Swapping residues in a minibinder against an Arthrobacter HPt domain

The starting design was a 74-residue, mostly helical minibinder with an acidic tail, and the model could not place it on the target with confidence. The target was an HPt domain-containing protein from an unclassified Arthrobacter, possibly just one domain of it. All structures and binding changes here came from a prediction model, with nothing measured in the lab.

Target sequence: MPLVDPVVLQDLEDELGQPDLVTNFAKDYVRLWEQRERRLIASLANQDRAAALDAVISLKVSSTMVGALRLAGLAQALESAVRRGDLGGGFFPELISAHGWATVNELRAQYLQHRG

Starting binder: MSKKLEKILEELFKNAKTPSELLRAIAKFLTDGAGSPPSGISDDEIVRIIRRAIRRFLREHRKKRDDDDDDDDD

Structure prediction before any mutation:
Amino acid sequence: MPLVDPVVLQDLEDELGQPDLVTNFAKDYVRLWEQRERRLIASLANQDRAAALDAVISLKVSSTMVGALRLAGLAQALESAVRRGDLGGGFFPELISAHGWATVNELRAQYLQHRG
Amino acid sequence: MSKKLEKILEELFKNAKTPSELLRAIAKFLTDGAGSPPSGISDDEIVRIIRRAIRRFLREHRKKRDDDDDDDDD
Repeated sequence: MPLVDPVVLQDLEDELGQPDLVTNFAKDYVRLWEQRERRLIASLANQDRAAALDAVISLKVSSTMVGALRLAGLAQALESAVRRGDLGGGFFPELISAHGWATVNELRAQYLQHRG
Repeated sequence: MSKKLEKILEELFKNAKTPSELLRAIAKFLTDGAGSPPSGISDDEIVRIIRRAIRRFLREHRKKRDDDDDDDDD
């Protein structure tokens, strides 16, 4: 079962009429993933609720835009936990990290490999 | 509420010279963490606002908007 819904990116290409723009947007998502991951993990480790909310909402929105709907769903679950004040969930960072890297690898292999 | 996001997008539009620069700026914005919305805006709404703004920028960059054809043959 795919981590990235290819219909989402195809619809964006059709909507914008410039497939290269969507390719570059997906490339940026892949390129910036590690920075996003580090900021999320650090915010949780520092018990910084405002920074954690900012990072997880950014993750959810960007993941939704590229069709990474499972990662977006995990981000939504983490957002709910952060809003409740639960920043101490140890397995959430590992779960998000593992799915994020898997998502990035899927984007590279399935969408980006043939688009430059 | 959505005026904050629209202001941010307008600032990105002001600084972008090409559609590629705009999309890169949006990707960086979403990564650098200024994406916490005001209360009352859903994440789906944020996504729709961003996509609509990109569409508007692309129309203005490629072709001038034609208001006399706006809603029928328009």

Each design was made from the running best and compared with it. Swaps always refer to the binder.

The first design was p.Arg51Ser in helix 3, where the arginine had no assignable partner. Predicted binding was reduced. The binder still had no reliable placement, so contacts could not explain the drop.

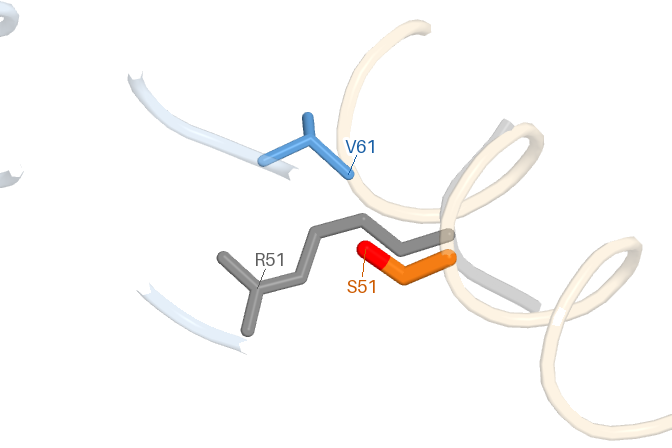
p.Arg51Ser near target Val61, with the old binder laid onto the new pose; in close-ups the old side chain is gray, the new one orange and target residues blue. Throughout, dashed lines are the polar contacts of just the one model drawn; a bond that most other predictions lack is treated as absent in the text.

Next came p.Lys28Ile and p.Leu30Asp in helix 2 with p.Asp43Tyr in helix 3, all without known contacts. This design underperformed in silico. Its pose stayed uncertain, and no single swap could be blamed.

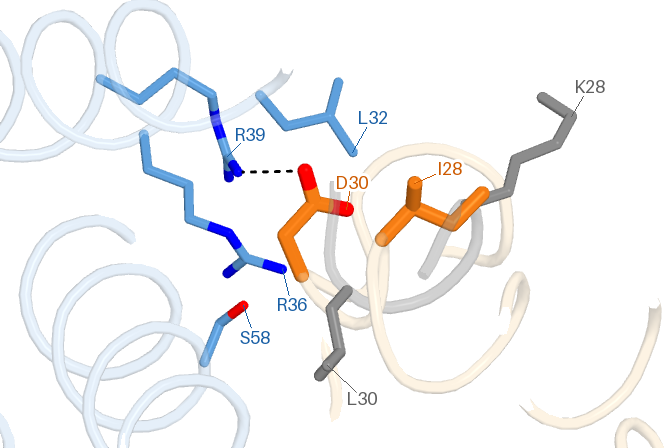
p.Leu30Asp and p.Lys28Ile with target Leu32, Arg36, Arg39 and Ser58, the old binder laid onto the new pose.

The pair p.Arg24Ser and p.Leu30Phe removed a charge and enlarged a hydrophobic side chain in helix 2. The predicted effect was negative, again with no trustworthy interface to inspect.

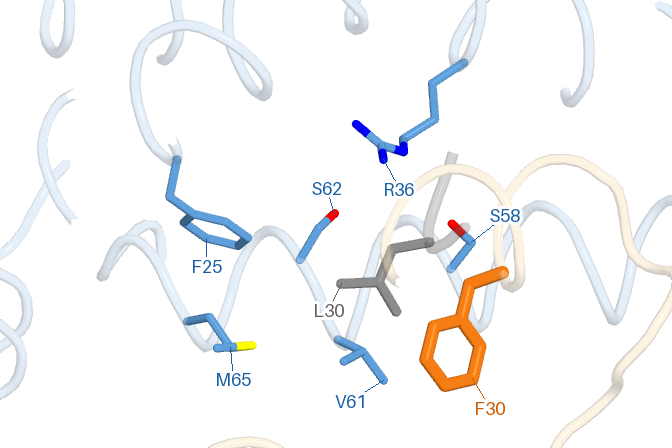
p.Leu30Phe with target Phe25, Arg36, Val61 and Met65.

In helix 3, p.Ile50Met and p.Leu58Ser replaced two aliphatic residues. The result was expected to be a weaker binder. Serine gave up hydrophobic surface, but without a settled pose that explanation was a guess.

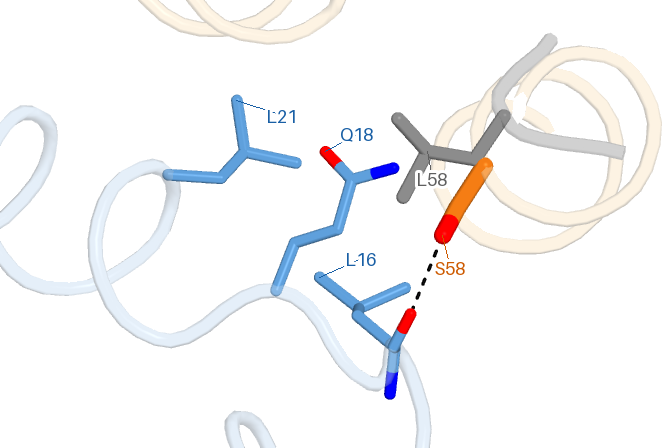
p.Leu58Ser with target Leu16, Gln18 and Leu21.

The swap p.Ser36Lys put a positive charge in the loop between helices 2 and 3. Predicted binding fell, and the placement remained too doubtful to say why.

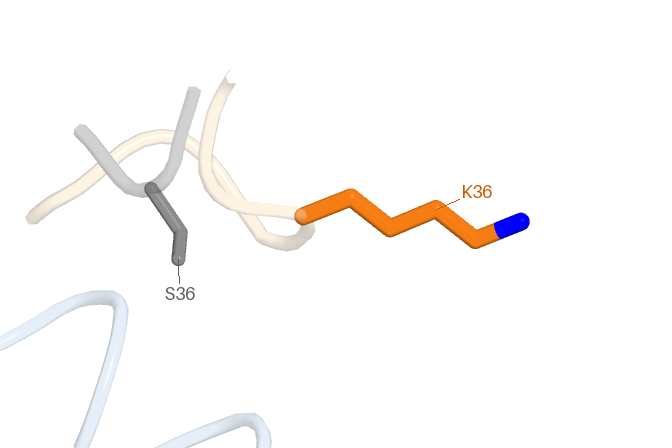
p.Ser36Lys, with the old binder laid onto the new pose and no target residue close enough to draw.

Then p.Leu23Ser in helix 2 and p.Arg51Asn in helix 3 introduced two short polar side chains. The design underperformed in silico and yielded no dependable contacts.

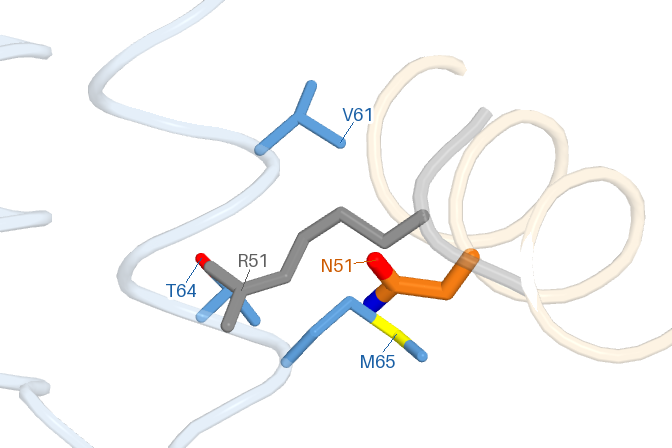
p.Arg51Asn with target Val61, Thr64 and Met65, the old binder laid onto the new pose.

The conservative pair p.Leu30Ile and p.Ile50Val kept both positions aliphatic. Predicted binding was reduced, with the pose unresolved. The start remained the running best.

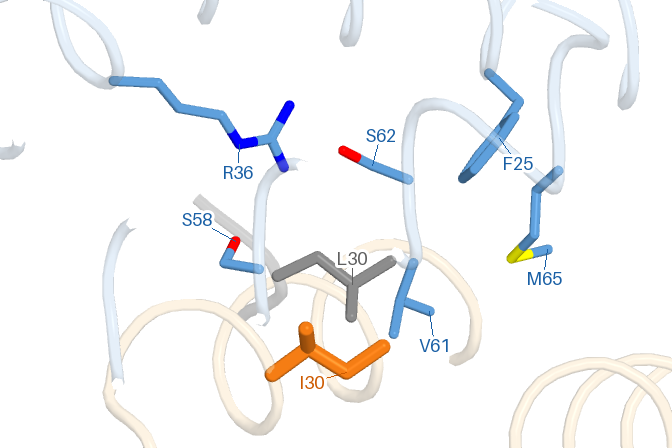
p.Leu30Ile with target Phe25, Arg36, Val61 and Met65.

The next design, p.Asp43Ala, trimmed an acidic residue with no established partner early in helix 3. It outperformed the start in silico by a large margin and became the running best. The binder now had a confident pose, with Ala43 against target Lys60. An aspartate might seem the natural partner for lysine, but target Ile57, Val61 and Glu79 were also nearby, so a small uncharged group probably suited the spot better. Alanine also favors helices. The earlier tyrosine here was much bulkier, though it came with other swaps.

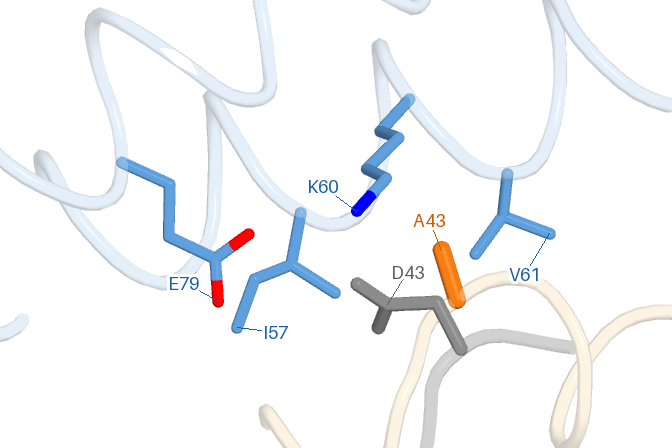
p.Asp43Ala with target Ile57, Lys60, Val61 and Glu79.

On that background came p.Ser39Glu and p.Leu58Ile. Loop residue Ser39 had only grazed target Arg83, while Leu58 had rested on target Leu16 and Leu21. Predicted binding was greatly improved, and both swaps were carried forward. Ile58 kept the same two partners, and Glu39 made no steady contact. Elsewhere in the loop, Ala34 and Gly35 gained backbone hydrogen bonds to target Asp54, and Pro37 reached target Ala50. A better-seated loop may have explained the gain, but neither swap could be credited alone.

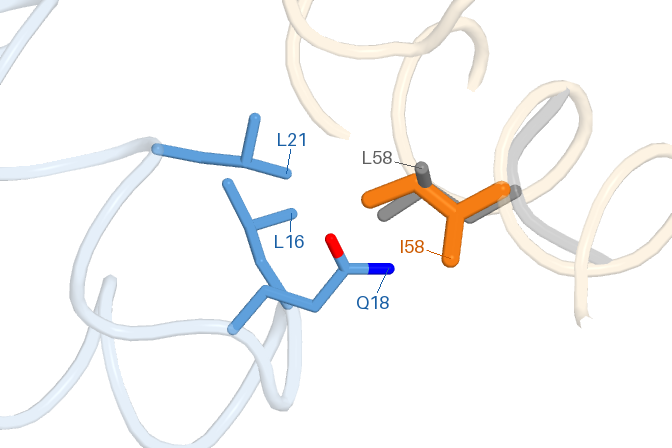
p.Leu58Ile with target Leu16, Gln18 and Leu21.

The following design combined p.Gly35Ser, p.Pro38Ile and p.Ile50Ala. Gly35 had bonded through its backbone to target Asp54, Pro38 had leaned on target Ile57, and Ile50 had covered target Met65. The predicted effect was strongly negative. The confident pose was lost altogether. Serine may have restricted a turn that needed glycine, and alanine may have left a gap over Met65, but the causes could not be separated.

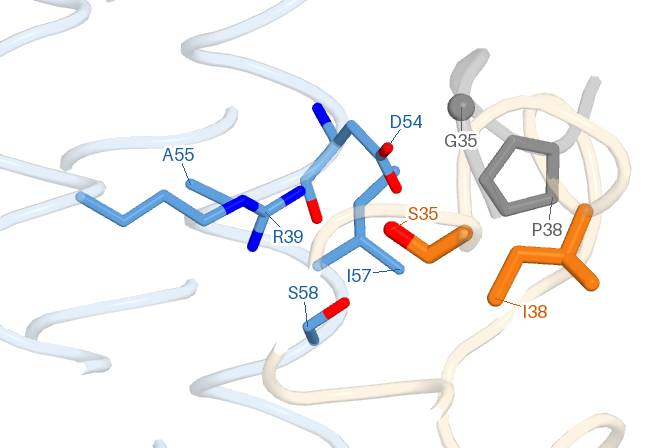
p.Gly35Ser and p.Pro38Ile with target Arg39, Asp54, Ile57 and Ser58, the variant laid onto the earlier pose.

With p.Lys28Leu and p.Pro37Val, the residues replaced were a helix 2 lysine at the fringe of target Leu32 and a loop proline lying on target Ala50, Leu53 and Asp54. This was expected to be a weaker binder. Leu28 did pack against Leu32, but Val37 had no lasting contact. Binder Asp32 traded its backbone hydrogen bond to target Arg39 for a salt bridge, and Ala34 met target Ser58. Losing proline's rigidity may have shifted the loop at a cost the new contacts did not repay.

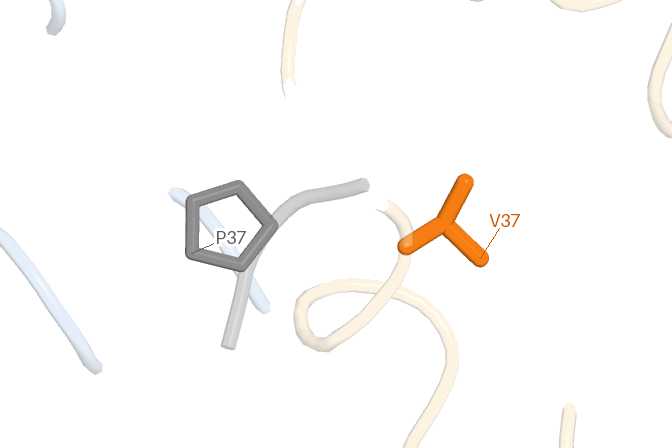
p.Pro37Val, with the old binder laid onto the new pose and no target residue within drawing range.

The loop swaps p.Ala34Gly, p.Pro37Ala and p.Pro38Gln changed Ala34, backbone-bonded to target Asp54, and the prolines on target Ala50, Leu53, Asp54 and Ile57. The design underperformed in silico. Gln38 still lay against Ile57, but Gly34 only brushed target Ser58, Ala37 lost its partners, and the backbone bond from binder Asp32 to target Arg39 disappeared. Adding a glycine while removing both prolines probably left the loop too flexible.

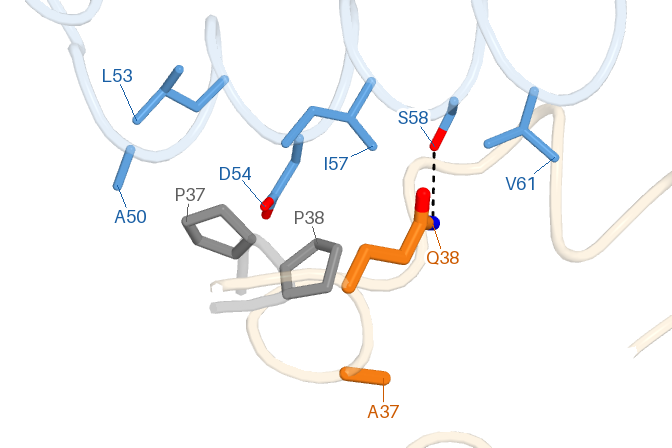
p.Pro38Gln and p.Pro37Ala with target Ala50, Leu53, Asp54 and Ile57.

Next were p.Leu23Met, p.Asp32Asn and p.Pro38Met. In helix 2, Leu23 had touched target Leu21 and Phe25, and Asp32 had hydrogen-bonded to target Gln35 and, through its backbone, to Arg39. Pro38 had sat on target Ile57. Predicted binding was improved, making this the running best. Each methionine kept the old partners and reached further, Met23 to target Leu16 and Met38 to target Val61. Asn32 retained the Gln35 bond, Gly33 took over the backbone bond to Arg39, and Glu39 settled against Ile57. Ala34 lost its bond to Asp54, and Pro37 left Ala50 and Leu53. Wider hydrophobic coverage plausibly outweighed those losses, although no swap was tested alone.

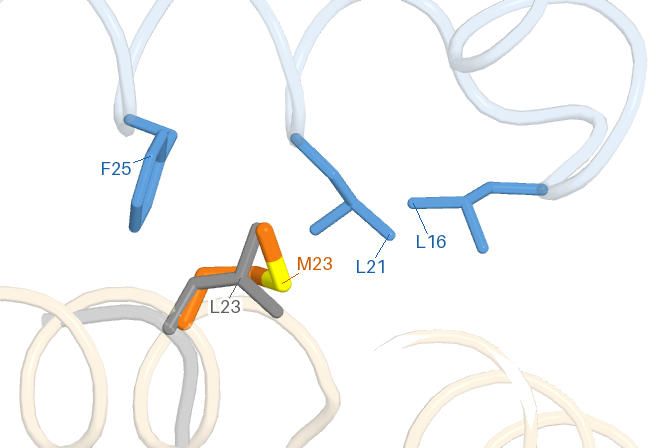
p.Leu23Met with target Leu16, Leu21 and Phe25.

The swap p.Ser20Arg lengthened a helix 2 residue that had skimmed target Leu21 and Asn24. Predicted binding was essentially unchanged, and the serine stayed. Arginine touched the same residues just as lightly, suggesting an exposed rim position.

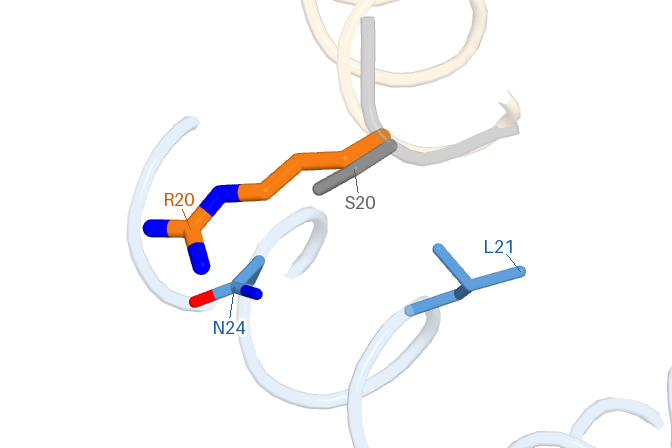
p.Ser20Arg with target Leu21 and Asn24.

Next door, p.Pro19Gly removed a ring that had rested on target Leu21. The predicted effect was negative. Glycine hardly reached Leu21, and although binder Ser20 gained a hydrogen bond to target Asn24, Gly33 lost its bond to Arg39. Proline likely provided both hydrophobic contact and a firm start to helix 2.

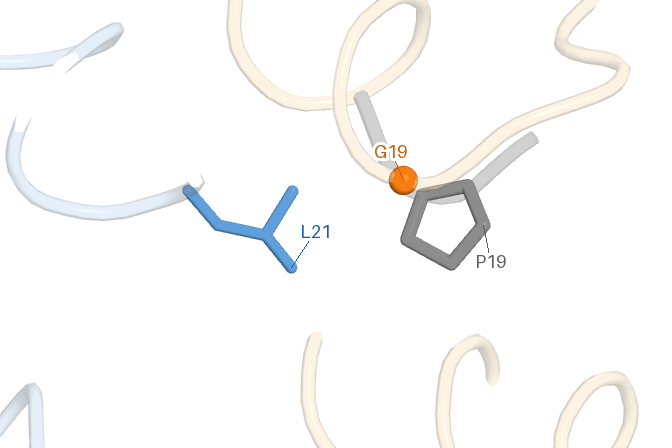
p.Pro19Gly with target Leu21.

Another design joined p.Ala34Gly, p.Gly40His and p.Ile49Val. In the loop, Ala34 and Gly40 had been in marginal contact with target Asp54 and Arg83, respectively, while Ile49 in helix 3 had no steady partner. It underperformed in silico. His40 stayed marginal and Val49 made no contact. Gly34 and Gly35 formed backbone bonds to target Ser58, while the Gly33 bond to Arg39 was lost, hinting that the loop had slipped into a less favorable position.

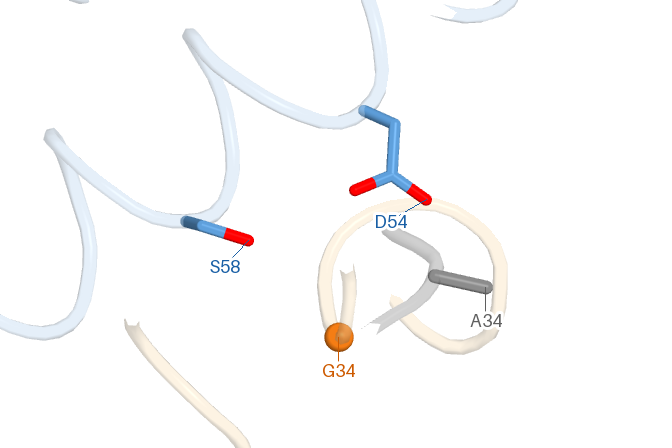
p.Ala34Gly with target Asp54 and Ser58.

The swaps p.His61Gln, late in helix 3, and p.Asp70Pro, in the tail, changed residues with no consistent target contact. Predicted binding stayed about the same, and neither was kept. The new residues did not engage the target either, which probably explained the indifference.

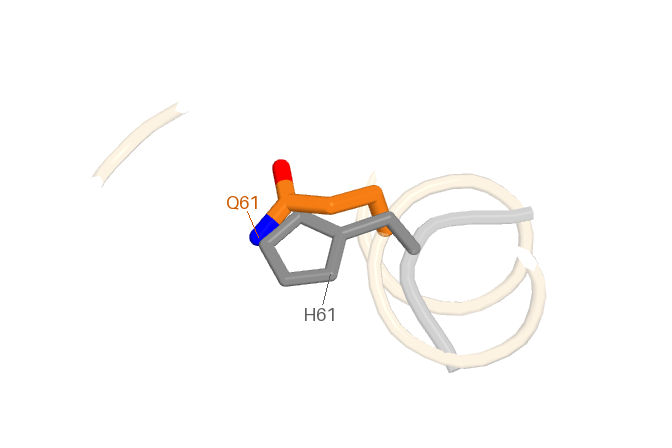
p.His61Gln, with no target residue near enough to draw.

In helix 3, p.Val47Met replaced a valine seated on target Thr64 and Met65. This design was expected to be a much weaker binder. Methionine had the same partners, so the contacts alone did not explain it. The space may have fitted a compact, branched side chain and been crowded by a longer one.

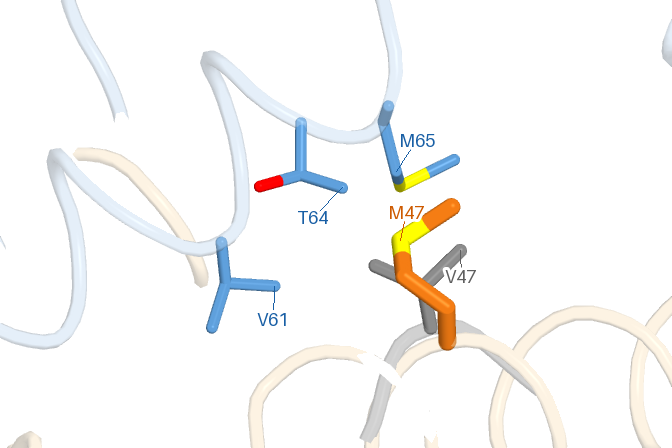
p.Val47Met with target Val61, Thr64 and Met65.

The swap p.Leu30Ala shortened a helix 2 residue that had packed against target Val61 and Ser62 and bonded through its backbone to target Arg36. Predicted binding was sharply reduced. Ala30 only skirted those residues and Ser58. Binder Ile26 gained contact with target Met65, but Gly33 and Ser36 lost their backbone bonds to Arg39 and Asp54, and Arg51 lost its packing on Glu15. Leucine therefore looked like an anchor for the wider interface. The earlier designs with aspartate, phenylalanine or isoleucine here were consistent with that, though each carried other swaps.

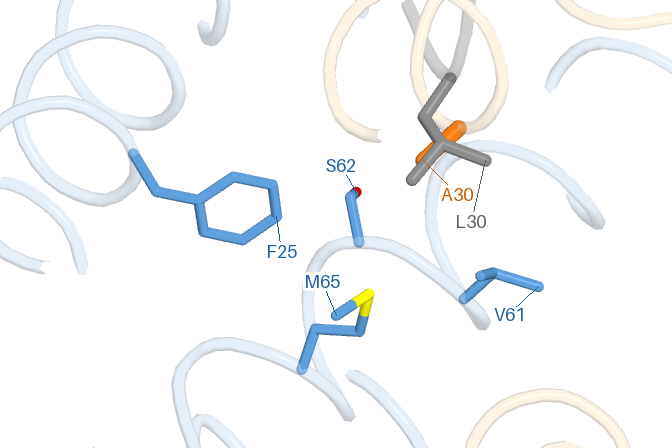
p.Leu30Ala with target Phe25, Val61, Ser62 and Met65.

The best design overall carried p.Leu23Met, p.Asp32Asn, p.Pro38Met, p.Ser39Glu, p.Asp43Ala and p.Leu58Ile. It far outperformed the start in silico and had a confidently predicted interface.

Final binder: MSKKLEKILEELFKNAKTPSELMRAIAKFLTNGAGSPMEGISADEIVRIIRRAIRRFIREHRKKRDDDDDDDDD

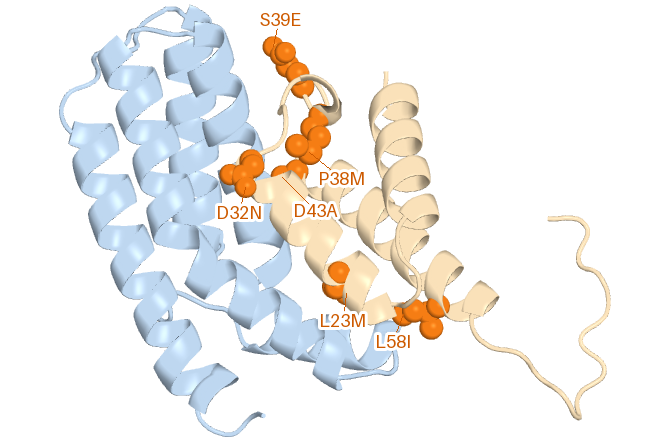
The final complex, with the target pale blue, the binder pale orange and side chains that differ from the start as orange spheres.

For this target, the predictions favored two neighboring hydrophobic contact areas. Binder Pro19, Met23, Ala27, Ile54 and Ile58 together covered target Leu16, Leu21 and Phe25. Binder Leu30, Met38, Ala43, Ile46, Val47 and Ile50 lined the target helix running from Ile57 to Met65. Single swaps gave the clearest evidence, favoring a small uncharged residue at 43, valine over methionine at 47, a full leucine at 30 and proline at 19.

Polar contacts framed that core in the model. Binder Arg24 formed a salt bridge with target Asp28, and Arg51 and Arg55 with target Glu15. Thr31 and Asn32 hydrogen-bonded to target Arg36 and Gln35, while the backbone of Gly33, Gly35 and Ser36 held target Arg39 and Asp54. The predictions argued against aspartate at 43, extra length at 47 and truncation at 30 or 19. Less certainly, since those swaps came in groups, they also disfavored replacing Ala34, Gly35 or Pro37 in the loop. Positions 20, 61 and 70 tolerated the swaps tried but offered no predicted gain.